Fitting an antibody to an acidic helical surface

A helical surface rich in aspartate and glutamate poses a chemical problem: its carboxylates are well solvated, and a binder that covers them must make up for the water it displaces. Such a site occurs on the Rop-like family nitrogen fixation protein from Hyphomicrobiales, where acidic side chains lie among aromatic, aliphatic and basic ones. The binder here is an antibody Fv. All structures and effects on binding described below come from computational prediction, not from experiment.

Target sequence: MATNDDVTRKEQAFSAAARRFPLAELAIRRLMGRSEDFCDLCADLADAERALAGVPDKTVAHWEERKREWQELIDHIVSEVAEALAKSEGRGPGSTG

Starting antibody: VH: QVQLVQSGAEVKKPGASVKVSCKASGYRFNHYGIHWVRQAPGQGLEWMGYIAPFNGDTKYAQNFQDRVTMTRDTSISTAYMELSRLRSDDTAVYYCARVLSPSAFGELGYWGQGTTVTVSS VL: DIVMSQSPSSLSASVGDRVTITCKSSQSLPPDYDGYISLAWYQQKPGKSPKLLIYWASTRASGVPDRFSGSGSGTDFTLTISSLQPEDFATYYCQQSDYLVTFGQGTKLEIK

In silico complex, binder last:
Amino acid sequence: MATNDDVTRKEQAFSAAARRFPLAELAIRRLMGRSEDFCDLCADLADAERALAGVPDKTVAHWEERKREWQELIDHIVSEVAEALAKSEGRGPGSTG
Amino acid sequence: QVQLVQSGAEVKKPGASVKVSCKASGYRFNHYGIHWVRQAPGQGLEWMGYIAPFNGDTKYAQNFQDRVTMTRDTSISTAYMELSRLRSDDTAVYYCARVLSPSAFGELGYWGQGTTVTVSS
Amino acid sequence: DIVMSQSPSSLSASVGDRVTITCKSSQSLPPDYDGYISLAWYQQKPGKSPKLLIYWASTRASGVPDRFSGSGSGTDFTLTISSLQPEDFATYYCQQSDYLVTFGQGTKLEIK
Repeated sequence: MATNDDVTRKEQAFSAAARRFPLAELAIRRLMGRSEDFCDLCADLADAERALAGVPDKTVAHWEERKREWQELIDHIVSEVAEALAKSEGRGPGSTG
Repeated sequence: QVQLVQSGAEVKKPGASVKVSCKASGYRFNHYGIHWVRQAPGQGLEWMGYIAPFNGDTKYAQNFQDRVTMTRDTSISTAYMELSRLRSDDTAVYYCARVLSPSAFGELGYWGQGTTVTVSS
Repeated sequence: DIVMSQSPSSLSASVGDRVTITCKSSQSLPPDYDGYISLAWYQQKPGKSPKLLIYWASTRASGVPDRFSGSGSGTDFTLTISSLQPEDFATYYCQQSDYLVTFGQGTKLEIK
């Protein structure tokens, strides 16, 4: 039985992925529905984006370094989402058609 | 479930080096920072540094800066901490720990079992 | 360099007691834009790895009993155990992660 936190987490995960891939909304929903690993991937994206957005505008130098680290992580996770979506649609390596 | 399994106990002489491994499982290794923390007998916790596995970037505590190297091998989900020019006061239990979430910097939610390193002449 | 000072260094208490441990940072720990403060509390039993109890100053980690609570802001932080249980004897550490990471020296809690 899913908790309110669990439902909210999955909604945030979907929103994060859909913002990055707005033309793939249906594919995101399908893949999240059958892959807990993909749900976790999207949840990690949402978590990293929240951290970046939480950095105050007027920050000291070490917070600017942390901001950059989160941006780099986000870019990495976005590439992983893109790869997972491509594979799920039969467009990945090894597809023949 | 998240697990961090560390390499076994080491006995070293002063001046040697030690490399401790931390094998992660149950999560996406690249997304979570790994910290190293040590604890000398009867003493408190001492932070040594961290590594970001997705790109290998590190940050070290000042007093370890010239002696510690943290690395990782993403293909086997393993982090490493190497401490050189060992002294008797480096005798401690060494822990690896994973941050709570990708958004966490220093909230250490998961810990390895610890690796005892003994430095004696 | 943010120094974390815990008080007391040790204490003894009976089952059922309310226990308060304090932690003082040498510099203020500012909240982020969401109001989260990079202050955590850990429990460590003899021969075991530390266990995260509280993060963001007041948020209980998953699986941590309700009797544990954290509070504070600025430089002054408190861990409270509302009704001490036999399994709570341990050493407790506070930790900041606003700039690098620093642990307090620890507070040893002994059950009478």

Antibody residues are marked HC for the heavy chain or LC for the light chain, and are numbered sequentially along each chain. Each mutant is built on and compared with the baseline, the best design so far, which at first is the starting antibody.

The first mutant combines HC Phe54Glu with LC Ser97Thr/Tyr99Lys, and its predicted binding is much weaker. In the baseline, HC Phe54 in CDR-H2 rests against target Glu72, Leu73 and His76. In CDR-L3, LC Ser97 makes a backbone hydrogen bond to target Arg66, and LC Tyr99 lies against target His62. The mutant cannot be placed reliably on the target, so its contacts are unknown. Replacing a ring with a carboxylate beside target Glu72 is plausibly costly, although the three changes cannot be separated.

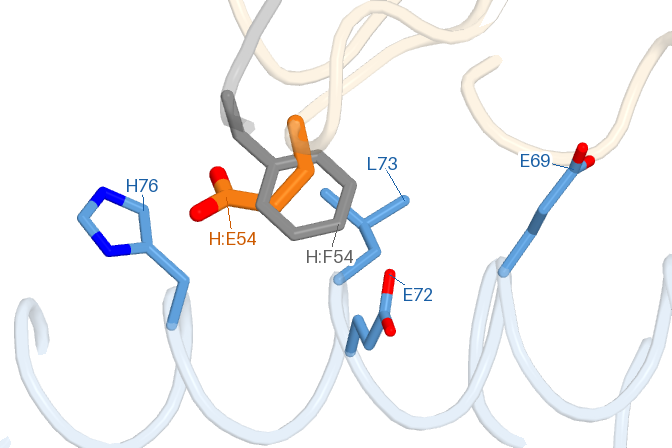
HC Phe54Glu near target Glu69, Glu72, Leu73 and His76, with the old side chain in gray, the new one in orange and target residues in blue. Throughout, dashed lines are the polar contacts of just the one model drawn; only those that persist from model to model count as bonds in the text.

HC Lys59Arg leaves predicted binding about the same. The lysine forms a salt bridge with target Glu65, whereas the arginine only grazes target His62. Elsewhere, HC Arg28 gains a salt bridge with target Glu80, which may help offset the loss. The baseline keeps its lysine.

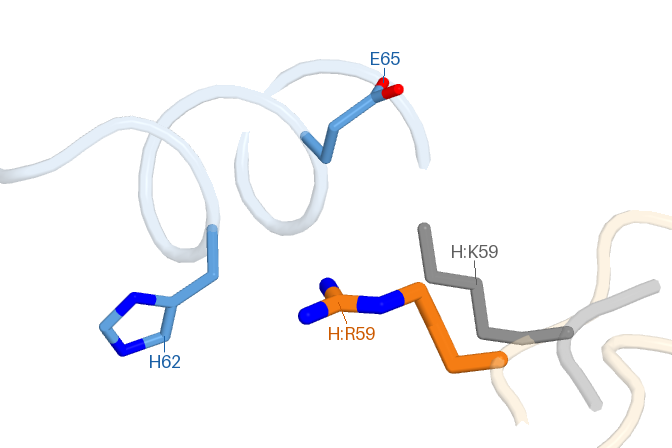
HC Lys59Arg with target His62 and Glu65.

With HC His31Tyr, predicted binding is much weaker. This CDR-H1 histidine hydrogen-bonds to target Asp44 and Glu80 and sits against target Ile77; with tyrosine, no dependable complex emerges. An imidazole has two nitrogens with which to link carboxylates, and a longer phenol with a single hydroxyl probably cannot reproduce that geometry. Because the change is made alone, the loss belongs to this position.

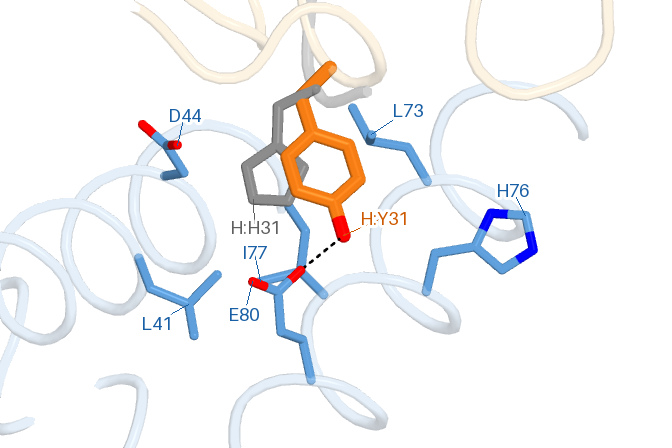
HC His31Tyr among target residues including Asp44, Ile77 and Glu80.

HC His31Phe/Tyr32Phe also gives much weaker predicted binding. Both original side chains hydrogen-bond to target Asp44, and neither phenyl ring can do so. The mutant's placement is uncertain, but a likely explanation is that a covered carboxylate needs polar partners.

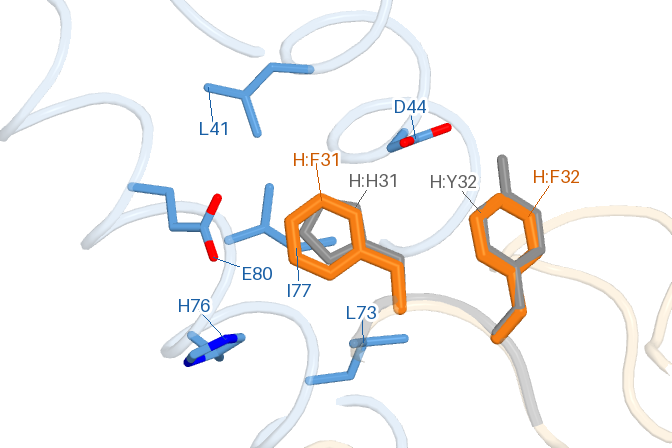
HC His31Phe/Tyr32Phe near target Leu41, Asp44, Ile77 and Glu80.

HC Asn30Thr makes predicted binding stronger. The asparagine, in CDR-H1, only brushes target Leu73, His76 and Glu80. Threonine both hydrogen-bonds to target His76 and packs against it, although HC Tyr32 loses its packing against target Asp44. The short, branched side chain probably holds its hydroxyl in a useful position. This mutant becomes the baseline.

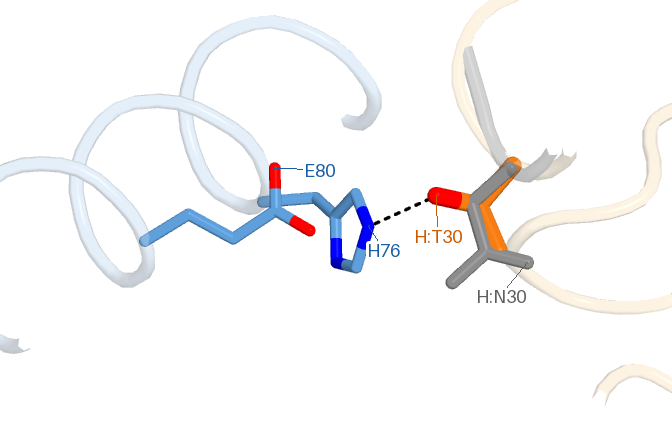
HC Asn30Thr with target His76 and Glu80.

When HC His31Tyr/Asp57Gly is joined by LC Tyr33Gln, predicted binding is much weaker. The changes remove the histidine that links target Asp44 and Glu80, along with the CDR-L1 ring that covers target loop residues Gly54, Pro56 and Asp57. Removing the charge of HC Asp57 should ease repulsion from target Glu72, but any such benefit is overwhelmed. There is no trustworthy structure to inspect, though HC His31Tyr alone has already produced a large loss.

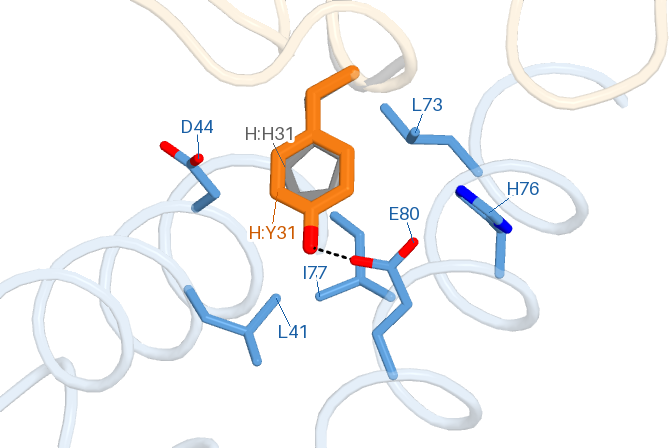
HC His31Tyr beside target Asp44, His76, Ile77 and Glu80.

For HC Phe54Pro/Ser103Trp, predicted binding is again much weaker. Proline still touches target Glu72, Leu73 and His76, as phenylalanine does. In CDR-H3, tryptophan keeps the serine's packing against target Asp47 and Ala51 but loses its hydrogen bonds to that aspartate. HC Ser101 also loses its bond to target Asp47, and LC Asp32 parts from target Trp63. The bulky indole may shift the interface, while proline may strain CDR-H2; either could be responsible.

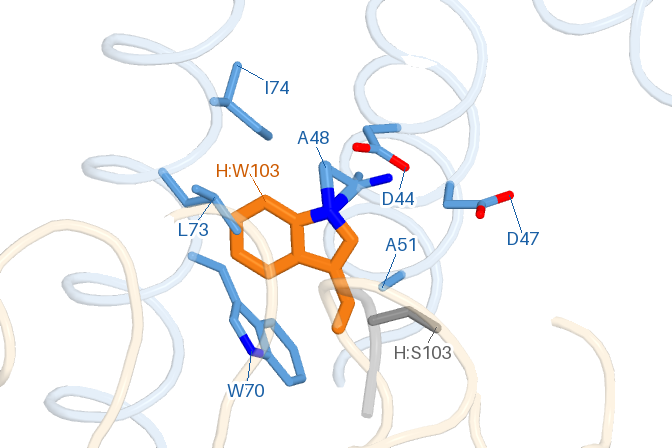
HC Ser103Trp among target residues including Asp47, Ala51 and Trp70.

HC His31Ser together with LC Tyr33Phe/Tyr99Asn makes predicted binding much weaker. No reliable arrangement is found, so only the old contacts offer guidance. Serine is probably too short to span target Asp44 and Glu80, and asparagine offers no ring to target His62. LC Tyr33Phe keeps a ring for the target loop and looks the mildest change, but its own effect is unknown.

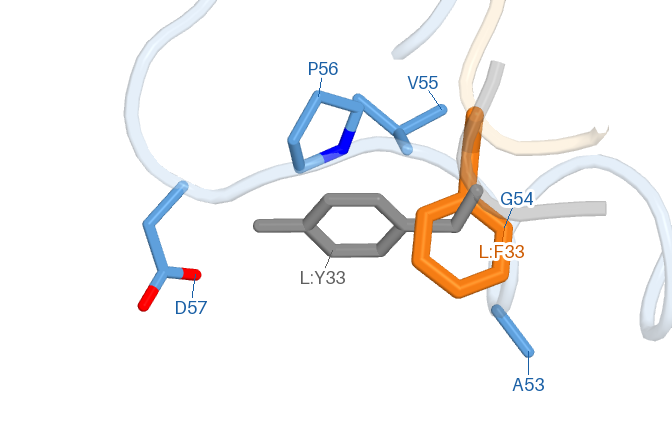
LC Tyr33Phe beside target residues Ala53 through Asp57.

The mutant HC Tyr32Trp/Tyr50Trp/Asp57Glu shows essentially unchanged predicted binding. HC Trp32 lies against target Asp44 without the tyrosine's hydrogen bond, and HC Trp50 trades a hydrogen bond to target Glu69 for a glancing contact. HC Glu57 forms a salt bridge with target Arg68 but also sits near target Glu65, Glu69 and Glu72, while HC Lys59 gains a salt bridge with target Glu69. Gains and losses appear to cancel, which suggests that neither tyrosine hydroxyl is indispensable. The changes are not carried forward.

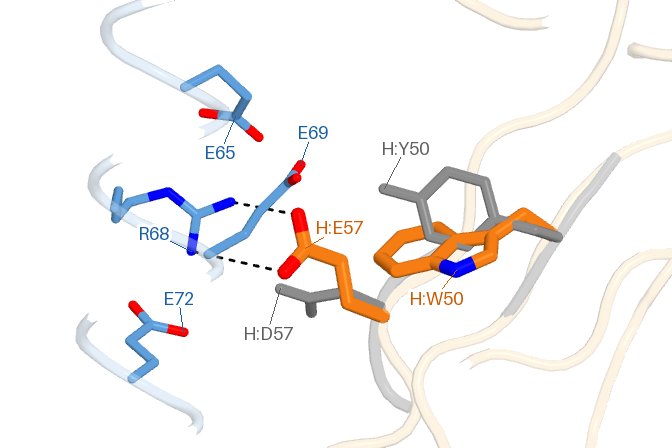
HC Tyr50Trp/Asp57Glu with target Glu65, Arg68, Glu69 and Glu72.

With HC Ala52Gln/Phe105Leu, predicted binding is stronger. HC position 52 makes no consistent contact before or after. In CDR-H3, phenylalanine rests on target Arg66, whereas leucine reaches target Trp70 as well. HC Ser103 gains packing and a backbone hydrogen bond with that tryptophan, and LC Pro30 meets target Trp63, although hydrogen bonds from HC Ser101, HC Pro102 and LC Ser97 are lost. The smaller leucine may let the loops settle around the target's tryptophans, but a contribution from glutamine cannot be excluded. Both changes enter the baseline.

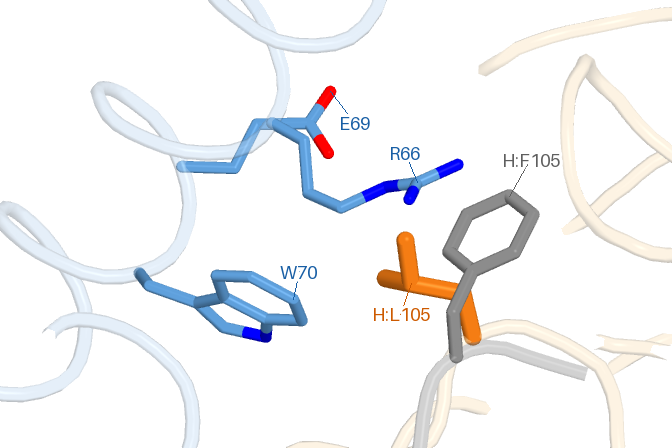
HC Phe105Leu with target Arg66, Glu69 and Trp70.

Combining HC Ser103Tyr with LC Pro30Tyr/Asp32Ile gives much weaker predicted binding. HC Tyr103 touches target Asp47, Ala51 and Trp70 but makes none of the serine's hydrogen bonds. LC Ile32 preserves contact with target Trp63, while LC Tyr30 loses it. LC Tyr33 also gives up contacts with target Pro56 and Asp57. Larger side chains seem to disturb the fit of their neighbors, though no single change can be blamed.

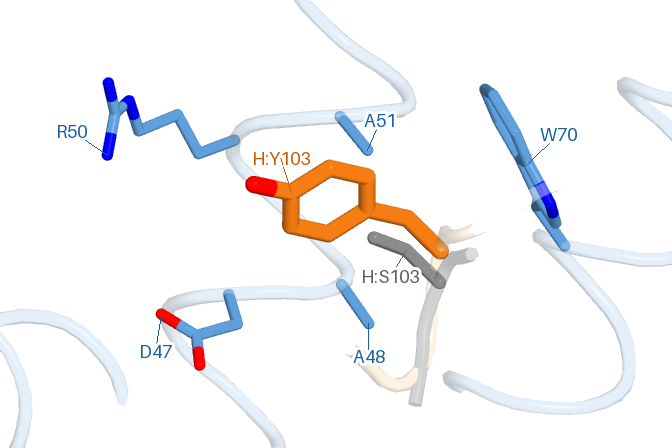
HC Ser103Tyr near target Asp47, Arg50, Ala51 and Trp70.

LC Thr59Ser has no appreciable effect on predicted binding. Neither side chain at this CDR-L2 position makes lasting contact with the target, and the baseline retains threonine.

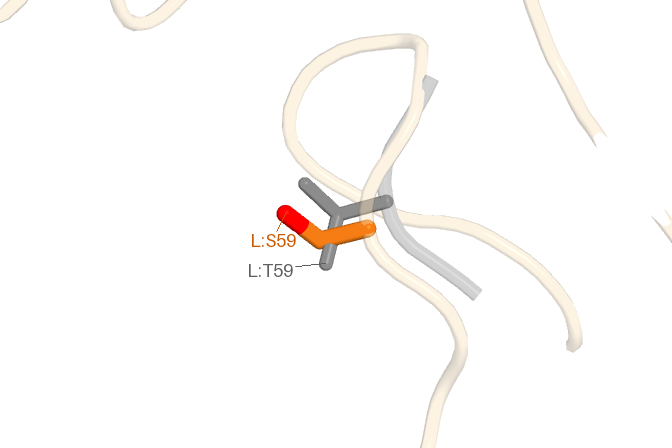
LC Thr59Ser, with no target residue near enough to be drawn.

HC Ser101Ala with LC Tyr36Lys/Tyr99Phe yields stronger predicted binding. HC Ser101 and LC Tyr36 only skim target Asp47 and Arg50, respectively, and their replacements make no persistent contact. LC Phe99 lies against target His62 as tyrosine does, so the ring appears sufficient there. Backbone hydrogen bonds return between HC Pro102 and target Trp70 and between LC Ser97 and target Arg66, as does the packing of HC Tyr32 on target Asp44. However, HC Ser103 loses its hold on target Asp47. These mixed shifts do not clearly explain the gain. All three changes pass into the baseline.

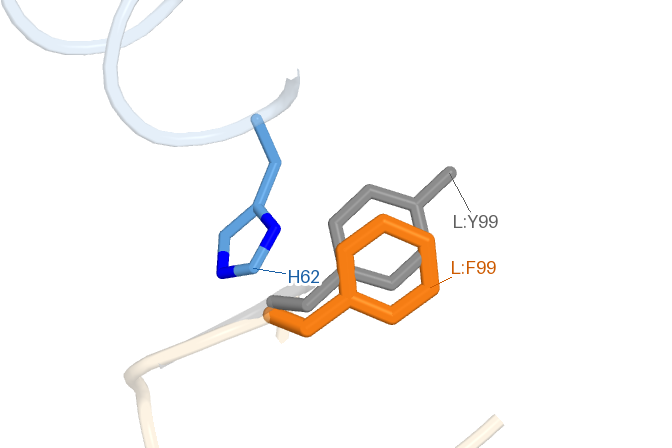
LC Tyr99Phe with target His62.

For HC Gln52Lys/Asn55Lys combined with LC Phe99Ser, predicted binding is weaker. HC Lys52 turns a marginal contact into salt bridges with target Glu69 and Glu72, while HC position 55 stays at the fringe of the latter. Against this, LC Ser99 loses contact with target His62, and HC Phe54 withdraws from target Glu72 and Leu73. Salt bridges carry a desolvation cost, and here they apparently fail to repay the lost aromatic packing. The baseline stands.

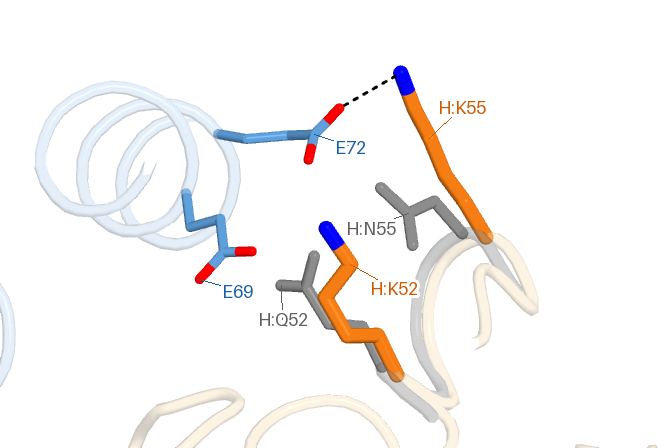
HC Gln52Lys/Asn55Lys with target Glu69 and Glu72.

Pairing HC Ser103Glu with LC Asp32Tyr makes predicted binding much weaker. The serine rests on target Trp70, whereas glutamate brings its negative charge next to target Asp47. LC Tyr32 exchanges the aspartate's contact with target Gly54 for packing on target Trp63 and Trp70. Meanwhile, LC Pro30 leaves target Trp63, and LC Tyr33 loses its main-chain hydrogen bond with target Gly54. Charge repulsion and displacement of CDR-L1 are both plausible causes, and neither change is kept.

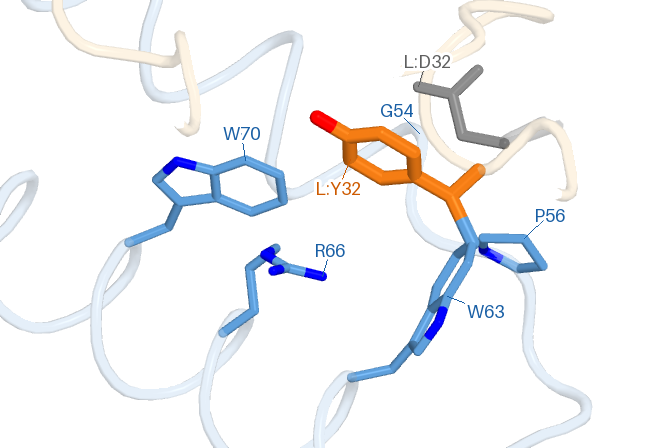
LC Asp32Tyr near target Gly54, Trp63, Arg66 and Trp70.

The best design of the series therefore carries HC Asn30Thr/Ala52Gln/Ser101Ala/Phe105Leu and LC Tyr36Lys/Tyr99Phe. Its predicted binding is much stronger than that of the starting antibody, and its interface is modelled with confidence.

Final antibody: VH: QVQLVQSGAEVKKPGASVKVSCKASGYRFTHYGIHWVRQAPGQGLEWMGYIQPFNGDTKYAQNFQDRVTMTRDTSISTAYMELSRLRSDDTAVYYCARVLAPSALGELGYWGQGTTVTVSS VL: DIVMSQSPSSLSASVGDRVTITCKSSQSLPPDYDGKISLAWYQQKPGKSPKLLIYWASTRASGVPDRFSGSGSGTDFTLTISSLQPEDFATYYCQQSDFLVTFGQGTKLEIK

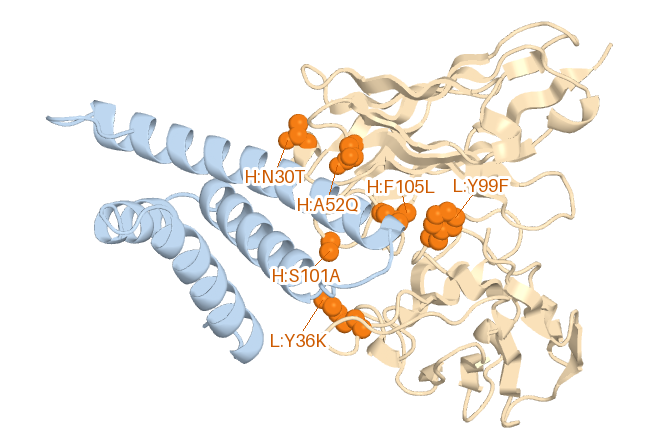
The whole final complex, with the target in pale blue, the antibody in pale orange and side chains that differ from the start as orange spheres.

Against this target, the predictions favor well-placed polar groups in CDR-H1. The clearest evidence, from single changes, supports histidine at HC 31 between target Asp44 and Glu80, and threonine at HC 30 against target His76. Salt bridges from HC Arg28 and HC Lys59, and hydrogen bonds from LC Asp98 to target His62, Trp63 and Arg66, extend the modelled polar network.

Evidence from combined changes is less direct. It favors aromatic rings at HC 54 over target Leu73 and His76, at LC 33 along the target loop, and at LC 99 against target His62. Near the target's tryptophans it favors modest size, with serine at HC 103, leucine at HC 105 and proline at LC 30. The predictions argue against replacing HC His31, putting bulk at HC 103, introducing a carboxylate at HC 54 or HC 103, and giving up aromatic packing in exchange for extra salt bridges.